# Side-chain substitutions in a minibinder against a SnoaL-like protein

The target is a SnoaL-like domain-containing protein from Mycosphaerellales.

Target sequence: MSYTIENVEWMNVVSQDVKKLIQAFFSIADKPDPEAGQLWIDQVFSETGKLVVGEIVIEGAESIRNARKNAWNAIKARKHVVQRVYAGGSAGQDIMLHGIASSTIAANDETVDIPFAARFLLDQKTLQGFSPRALLYQVWADQSRLTEALKKSS

Starting binder sequence: QSLKFPDDYTDAQKRQAIDLLLQAGPAFIKALKDGSSVAEVYDADGKEYTATAKRNEDDEDYIDFDFEDEDGDELELTASISLVIHAMNV

Modelled complex:
């Protein structure tokens, strides 16, 4: 079991390839790699994938590729720890999960832990192979503690 | 409502404004400290925009973005500060 999903409670049966997809998404999100957006395109999203954060919708390969460009301007370290995963739909394609996202502020080394919930909607056409792909990643979290910490640190 | 656009924006205009917002991280961070900031950002085609980020005068939890190209054409949006942080911190 790898880094992000080592101690997950799997509330439904999830294939190893789907577990690898979930792991890849968060491992890429947490790595300060200038190619992170391209890695999401190559390993996680379908050609028509969408990333949704609250009311912000990021769709299409070009927009998703660029979504991580400013992820590290104020944050020097991140860690997502997934706690529970629920898989629904007739093929297990509609996934809800929750966990804790930790962010370490570059200016003062303060770490803020934020509970989050997320949805993966998988492309059913890709579930029969070894490389499942996401049509959607959507996340919900109350960022107010991180927002206040960032305001104080600047 | 954490993300607001002018009433007459098309879906394409909204998408472009969001794409520019995602490039404006440095201006956003500076505006949190200083109340406002101006920076250069670039779209996917390399087209330059001047990004202005300004703390909203009517609601301190919001920030206004304006993106103006070389020809004076503008795109704008208003977003909650927490939403912008979340989008950058996915």
């Amino acid at each position: 079991m790898s880094y992000t999903i080592e101690n997950v409670e799997w509330m439904n049966v999830v294939s190893q390839d789907v577990k690898k997809l979930i792991q890849a998404f968060f491992s890429i999100a947490d790595k300060p790699d200038p190619e992170a957006g391209q890695l999401w395109i190559d390993q996680v999203f379908s050609e028509t994938g969408k990333l949704v954060v609250g009311e912000i919708v990021i769709e299409g390969a070009e927009s998703i590729r660029n979504a991580r460009k400013n992820a590290w301007n104020a944050i020097k370290a991140r860690k997502h720890v997934v706690q529970r995963v629920y898989a629904g739909g007739s093929a297990g394609q509609d996934i809800m999960l929750h966990g804790i996202a930790s962010s370490t502020i570059a200016a003062n080394d303060e770490t803020v832990d934020i509970p989050f919930a997320a949805r993966f909607l998988l492309d059913q056409k890709t579930l029969q192979g070894f490389s499942p792909r996401a049509l959607l990643y959507q996340v919900w979290a109350d960022q107010s503690r991180l927002t206040e910490a960032l305001k104080k640190s600047s | 409502q954490s993300l607001k656009f002018p009433d007459d924006y098309t879906d394409a205009q909204k998408r472009q404004a969001i794409d520019l917002l995602l490039q404006a991280g440095p201006a956003f961070i500076k505006a949190l400290k200083d109340g406002s900031s101006v920076a250069e950002v670039y779209d996917a085609d390399g087209k330059e925009y001047t990004a202005t980020a300004k703390r909203n005068e009517d609601d301190e939890d919001y920030i206004d973005f304006d993106f103006e190209d070389e020809d004076g054409d503008e795109l704008e949006l208003t977003a909650s500060i927490s939403l912008v942080i979340h989008a950058m911190n996915v």

However plausible, the structures and binding effects described here are computed, not measured.

## 1. E60D+I85Y

The binder's loop residue Glu60 grazes target Lys151, while Ile85, in its second helix, rests against target Leu146, Thr147 and Leu150. In the E60D+I85Y variant, the binder's predicted hold is weaker, and the starting design stays. Asp60 makes no lasting contact, and Tyr85 loses target Leu146. The ring may fit this helical surface poorly, although either substitution could be responsible.

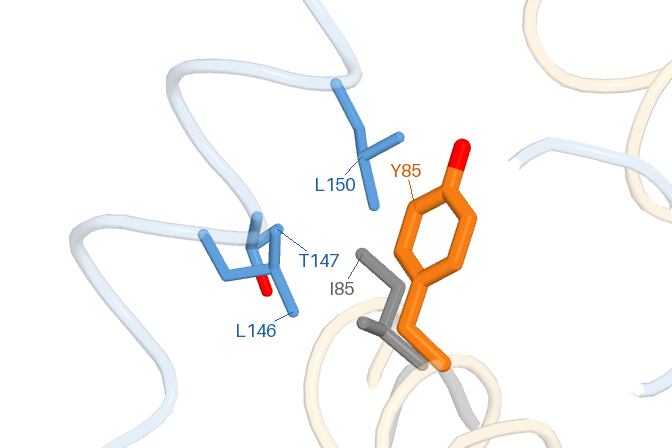
I85Y beside target Leu146, Thr147 and Leu150, with the old side chain gray, the new one orange and target residues blue. The close-ups each come from a single predicted structure, whose polar contacts are dashed; a bond that most other predictions lack is treated as absent in the text.

## 2. V90P

The binder's terminal Val90 lies against target Leu51 and Val53, and its backbone hydrogen-bonds to target His80. According to the prediction, V90P binds better than the starting design, and it is carried forward. Pro90 instead meets target Phe25, Trp40 and Arg68, with a backbone hydrogen bond to Tyr137. Its compact, rigid ring probably seats the terminus well among these aromatic residues.

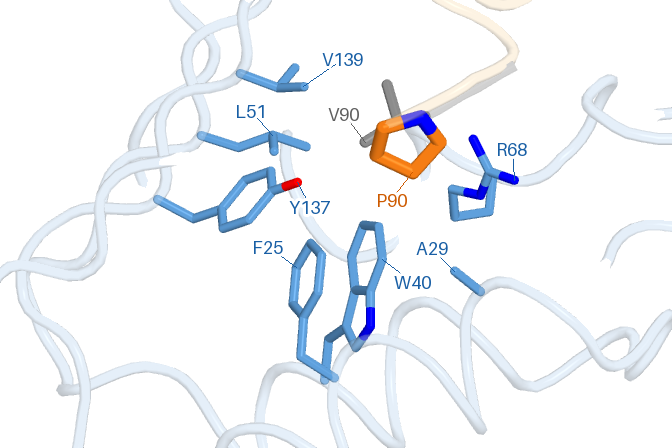
V90P among target Phe25, Trp40, Leu51, Arg68 and Tyr137.

## 3. I29T+P90E

Ile29, in the binder's first helix, touches target Ala74, and Pro90 occupies the aromatic site. Incorporating I29T+P90E is expected to reduce affinity, so neither is kept. Thr29 loses steady contact. Glu90 hydrogen-bonds to target Arg68 and Tyr137 but exchanges Phe25 and Trp40 for Val53 and Val139. Placing a carboxylate among nonpolar groups may be costly, as may the lost isoleucine packing.

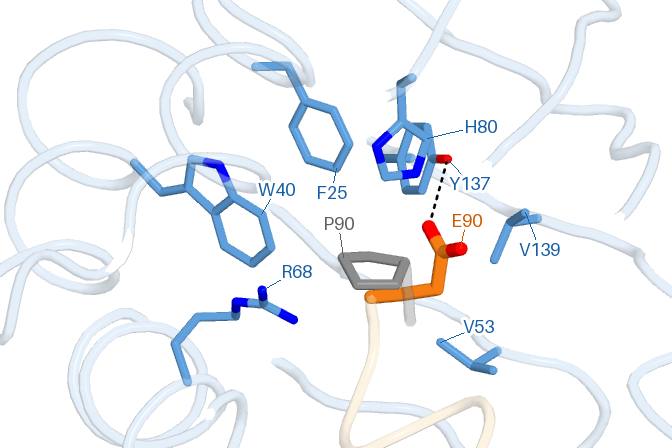
P90E with target Phe25, Trp40, Val53, Arg68, Tyr137 and Val139.

## 4. Q23D

Gln23, in the binder's first helix, lies against target Lys69 and hydrogen-bonds to Asn66 and Asn70. Judged against the best design so far, Q23D confers essentially no change in predicted binding and is set aside. Asp23 forms a salt bridge with target Lys69 but gives up the bond to the Asn66 backbone, plausibly an even exchange.

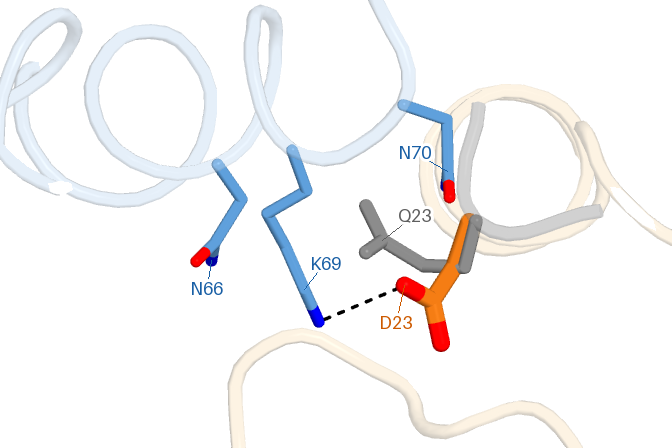
Q23D near target Asn66, Lys69 and Asn70.

## 5. Q23R+L32I+I81K

Alongside Gln23, this trial changes the binder's first-helix Leu32, which grazes target Ser154, and second-helix Ile81, which contacts target Thr147. In the Q23R+L32I+I81K variant, the modelled hold is far weaker, and all three are dropped. Arg23 pairs with target Glu62, and Ile32 reaches target Lys151. However, Lys81 brings positive charge near that lysine, whose salt bridge with binder Asp61 disappears. Repulsion may contribute, but no substitution is isolated.

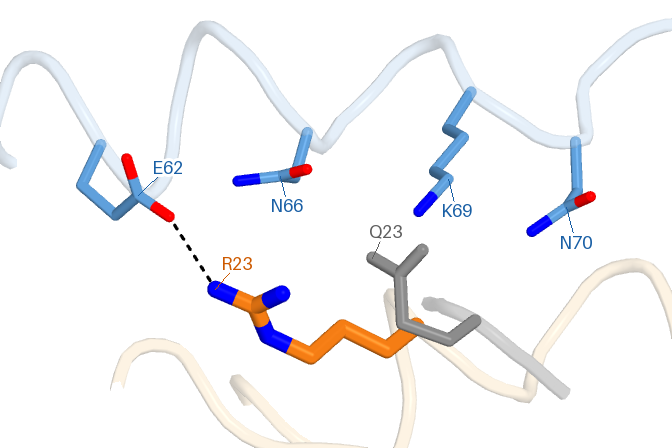
Q23R with target Glu62, Asn66, Lys69 and Asn70.

## 6. P26V

Pro26, within the binder's first helix, sits against target Asn70 and Asn73. According to the prediction, P26V binds far worse than the best design so far, so proline stays. The variant cannot be placed reliably on the target, leaving its contacts unknown. Proline may shape the helix to fit this target loop.

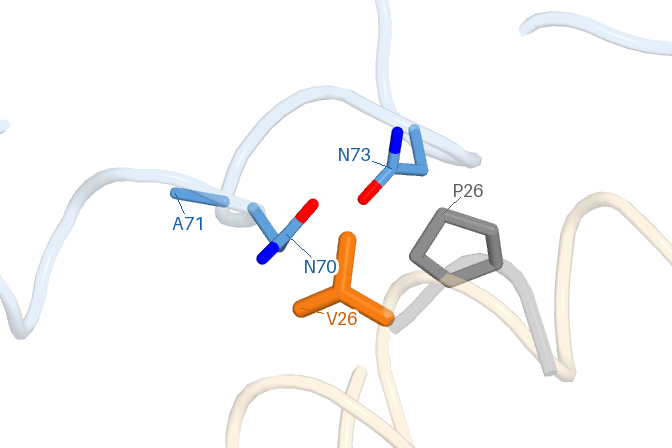
P26V laid onto the earlier design's pose, beside target Asn70, Ala71 and Asn73.

## 7. D19Q+G25H

In the binder's first helix, Asp19 hydrogen-bonds to target Ser63, and Gly25 only skims target Asn70 and Asn73. Incorporating D19Q+G25H should leave predicted affinity about the same, and the pair is not adopted. Gln19 loses its bond, while His25 lies against target Asn70 and bonds to its backbone. The effects may cancel, or both may be small.

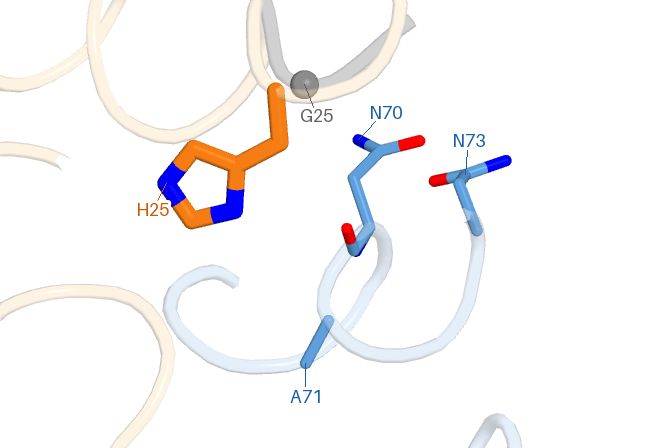
G25H beside target Asn70, Ala71 and Asn73.

## 8. G25N+L83F+A87L

Gly25 changes with two residues of the binder's second helix: Leu83, which contacts target Ile56, and Ala87, which brushes target Val53, Ile56 and Arg68. Judged against the best design so far, G25N+L83F+A87L confers diminished predicted binding and is discarded. Asn25 hydrogen-bonds to target Asn73, and Phe83 and Leu87 both reach target Val53. These added contacts do not explain the decline, though crowding against the target's strands is possible.

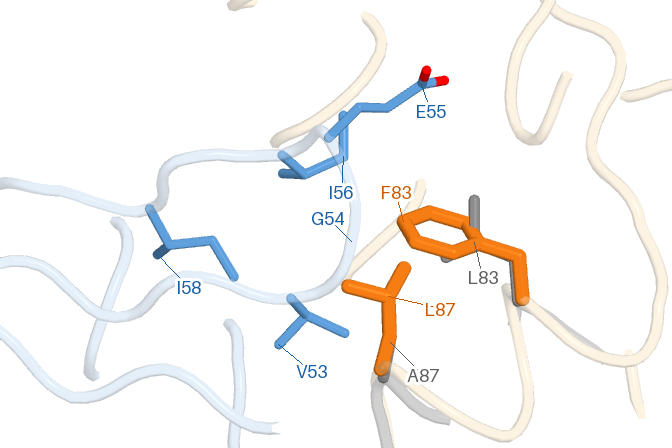
L83F and A87L against target Val53, Ile56 and Ile58.

## 9. I18V+L83D+N89D

The binder's first-helix Ile18 grazes target Ile56, Leu83 rests on it, and Asn89, in the terminal loop, hydrogen-bonds to target Arg78 and Ser103. In the I18V+L83D+N89D variant, the computed hold is weaker, and none is retained. Val18 remains marginal, and Asp89 gains a salt bridge with target Arg78. Asp83 bonds to the target's Glu55 backbone but puts charge against nonpolar Ile56, a penalty that may outweigh these gains.

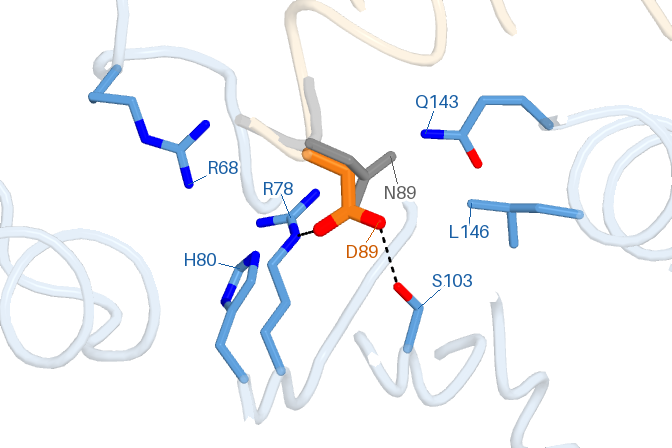
N89D with target Arg68, Arg78, His80 and Ser103.

## 10. I81S+S82D

In the binder's second helix, Ile81 leans on target Thr147 and Ser82 hydrogen-bonds to it. According to the prediction, I81S+S82D binds better than the best design so far and replaces it. Ser81 hardly reaches the target, while Asp82 preserves the hydrogen bond and adds contact with target Ser144, despite the nearby negative charge of target Asp142. Binder Ile85 also gains target Gln143. The helices may fit more closely, but neither substitution can be credited alone.

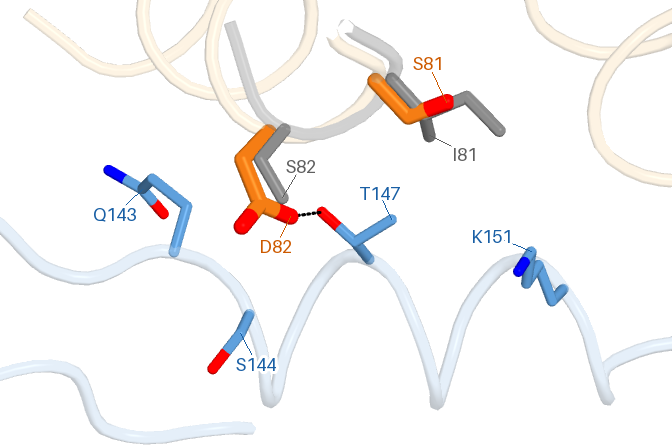
I81S and S82D with target Gln143, Ser144, Thr147 and Lys151.

## 11. G25H+I85V+H86G

Binder Gly25 lies near target Asn70, and Ile85 contacts target Gln143, Leu146, Thr147 and Leu150. Its helical neighbor His86 touches target Val53, Val139, Trp140, Ala141 and Gln143. Incorporating G25H+I85V+H86G is predicted to boost affinity, and all three are carried forward.

His25 meets target Asn70, Val85 keeps the isoleucine's partners, and Gly86 makes little contact. Binder Ile29 and Leu32 now reach target Leu150, and binder Lys33 reaches target Lys151. Removing bulk from the second helix may let the first settle closer. Histidine at 25 brought no net gain in trial 7, although its accompanying substitution differed.

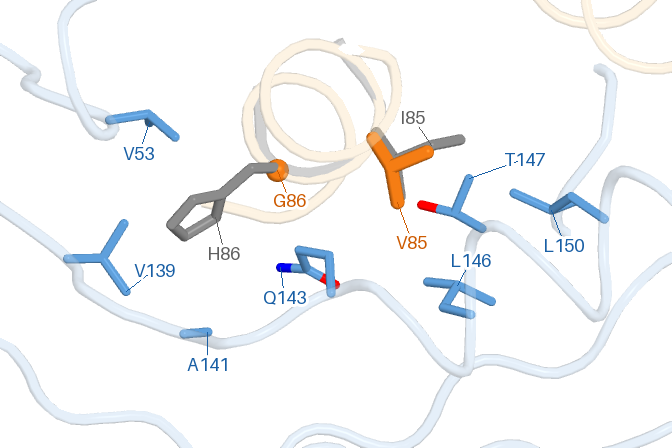
I85V and H86G with target Val53, Val139, Gln143, Leu146, Thr147 and Leu150.

## 12. H25V+P90M

Binder His25 rests on target Asn70, and Pro90 on target Trp40 and Arg68. Judged against the best design so far, H25V+P90M confers no clear change in predicted binding and is not kept. Val25 still touches target Asn70, while Met90 shifts to target Leu51, Val53 and Ile58. One nonpolar contact surface may be standing in for another.

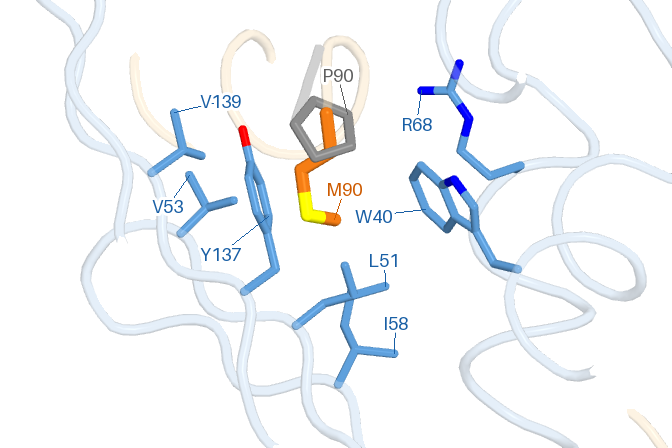
P90M among target Trp40, Leu51, Val53, Ile58 and Arg68.

## 13. L3Y+L22V

Leu3, in the binder's opening loop, contacts target Glu55 and Ile56, while first-helix Leu22 contacts target Ile58 and Ala67. In the L3Y+L22V variant, the predicted hold is much weaker, so both leucines stay. The replacements keep the same partners, and Tyr3 adds a bond to the target's Glu55 backbone, so the contacts leave this large decline unexplained. Valine's shorter reach and lower helix propensity might contribute.

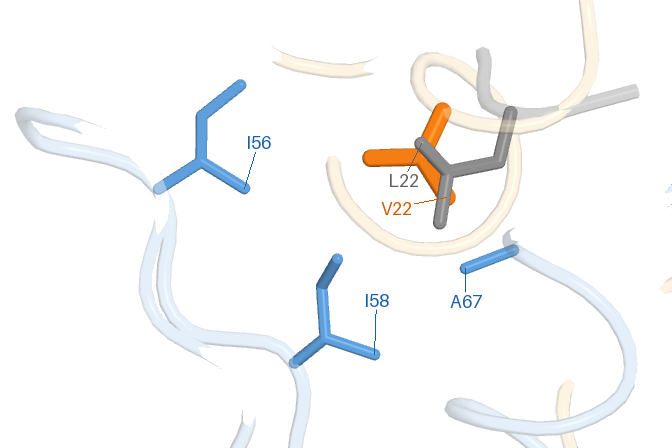
L22V beside target Ile56, Ile58 and Ala67.

## 14. R15Q

Arg15, in the binder's first helix, forms a salt bridge with target Glu59. According to the prediction, R15Q binds about as well as the best design so far, which is retained. Gln15 only brushes target Val57, Glu59 and Ser63. The bridge apparently contributes little, perhaps because water competes for both charges.

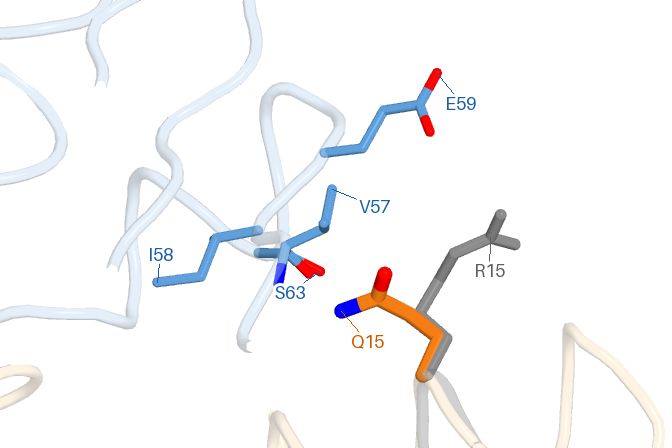
R15Q near target Val57, Glu59 and Ser63.

## 15. L32P

Leu32, in the binder's first helix, now nestles against target Thr147, Leu150 and Lys151. Incorporating L32P is expected to reduce affinity sharply, and it is rejected. Pro32 has no stable target contact, and binder Arg15, His25 and Ile29 also lose partners. Lacking a backbone amide hydrogen, proline probably distorts the helix here, besides removing the leucine's packing.

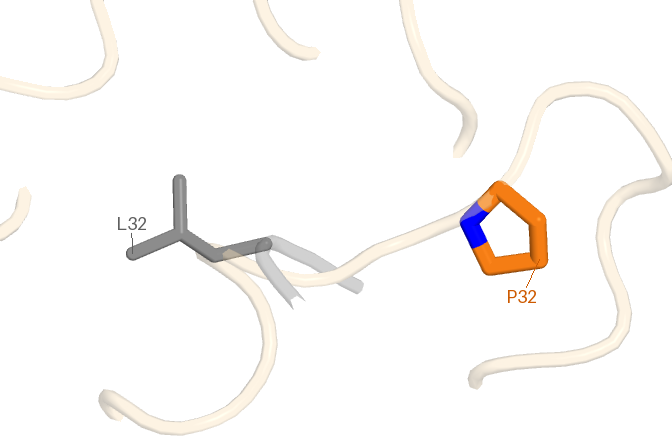
L32P with the old binder laid onto the new pose, and no target residue near enough to draw.

## 16. R15M+L21Y+A87L

Binder Arg15 pairs with target Glu59, first-helix Leu21 grazes target Ile56, and Ala87 lies near target Val53, Ile56 and Arg68. Judged against the best design so far, R15M+L21Y+A87L confers greatly diminished predicted binding and is dropped. Met15 and Tyr21 make no steady contact, Leu87 presses on target Val53 and Ile56, and binder Asp19 and Gln23 lose hydrogen bonds. Since the salt bridge was dispensable in trial 14, bulk at 21 or 87 is the likelier cause.

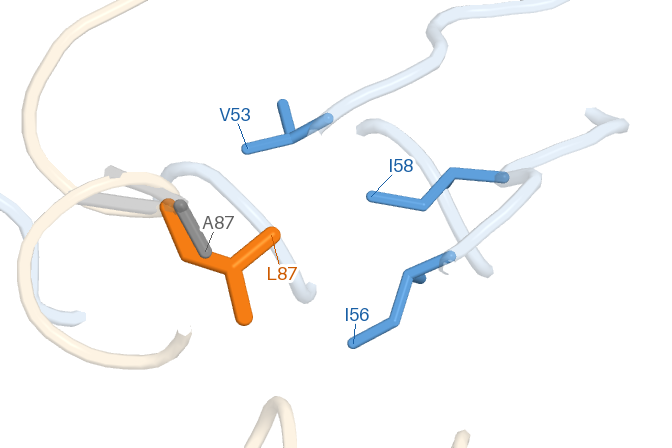
A87L against target Val53, Ile56 and Ile58.

## 17. K33F+A44V+D82F

The binder's first-helix Lys33 contacts target Lys151 and hydrogen-bonds to Ser153. Its loop residue Ala44 touches target Glu62, and Asp82 bonds to target Thr147. In the K33F+A44V+D82F variant, the modelled hold is far weaker, and none is adopted. No trustworthy bound arrangement emerges, so the cause is uncertain. Neither phenylalanine side chain could reproduce the hydrogen bond it replaces.

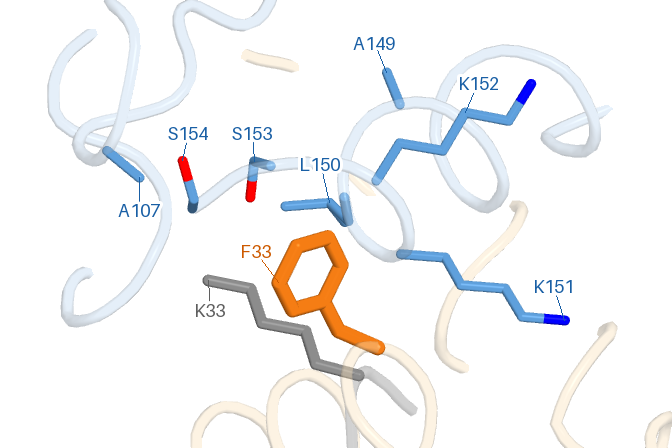
K33F laid onto the earlier design's pose, near target Leu150, Lys151, Ser153 and Ser154.

## 18. A53V+E76S+S81P

Binder Ala53 and Glu76, in the second and fourth strands, have no steady target partners, and Ser81 only grazes target Thr147. According to the prediction, A53V+E76S+S81P binds much like the best design so far, which stays. Each replacement is as peripheral as its predecessor, which probably explains the tolerance.

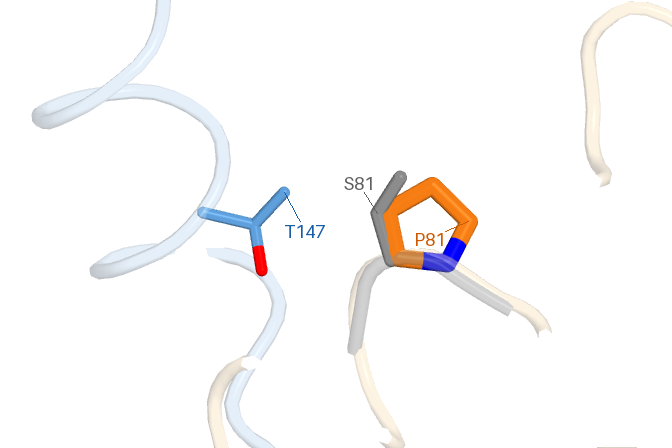
S81P beside target Thr147.

## What the predictions favor

The best design overall comes from trial 11. It carries G25H+I81S+S82D+I85V+H86G+V90P and is predicted to bind far better than the start, with a confidently modelled interface.

Final binder sequence: QSLKFPDDYTDAQKRQAIDLLLQAHPAFIKALKDGSSVAEVYDADGKEYTATAKRNEDDEDYIDFDFEDEDGDELELTASSDLVVGAMNP

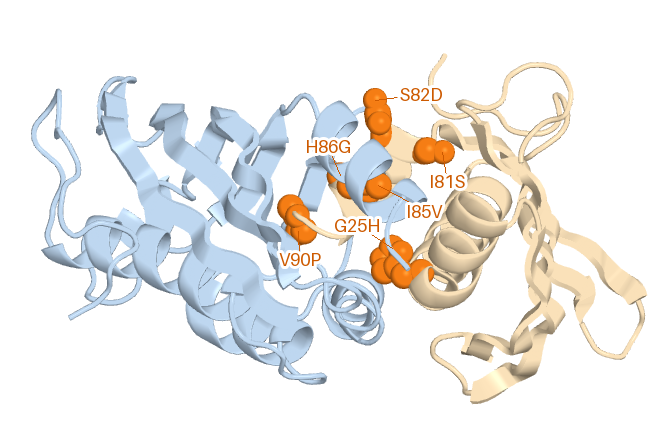
The final complex, with the target pale blue, the binder pale orange and side chains that differ from the start as orange spheres.

The predictions favor aliphatic side chains against the target's nonpolar surfaces. Binder Ile29, Leu32 and Val85 gather around target Leu150, while binder Leu3, Leu22 and Leu83 cover the strand bearing target Ile56 and Ile58. Binder position 90 suits a nonpolar residue, with proline against target Trp40 the best-supported choice. Proline is also favored at binder position 26, beside target Asn73, but strongly disfavored at 32.

Polar contacts complete the interface: binder Asp82 with target Thr147, Asn89 with target Arg78, Lys33 with target Ser153, and Gln23 with target Asn66 and Asn70. Salt bridges at binder positions 15 and 23 make little predicted difference.

Evidence from combined substitutions, and therefore less certain, favors small residues at binder positions 81, 85, 86 and 87. It argues against charge at 83 or 90, positive charge near target Lys151, and aromatic rings in place of the hydrogen-bonding side chains at 33 and 82.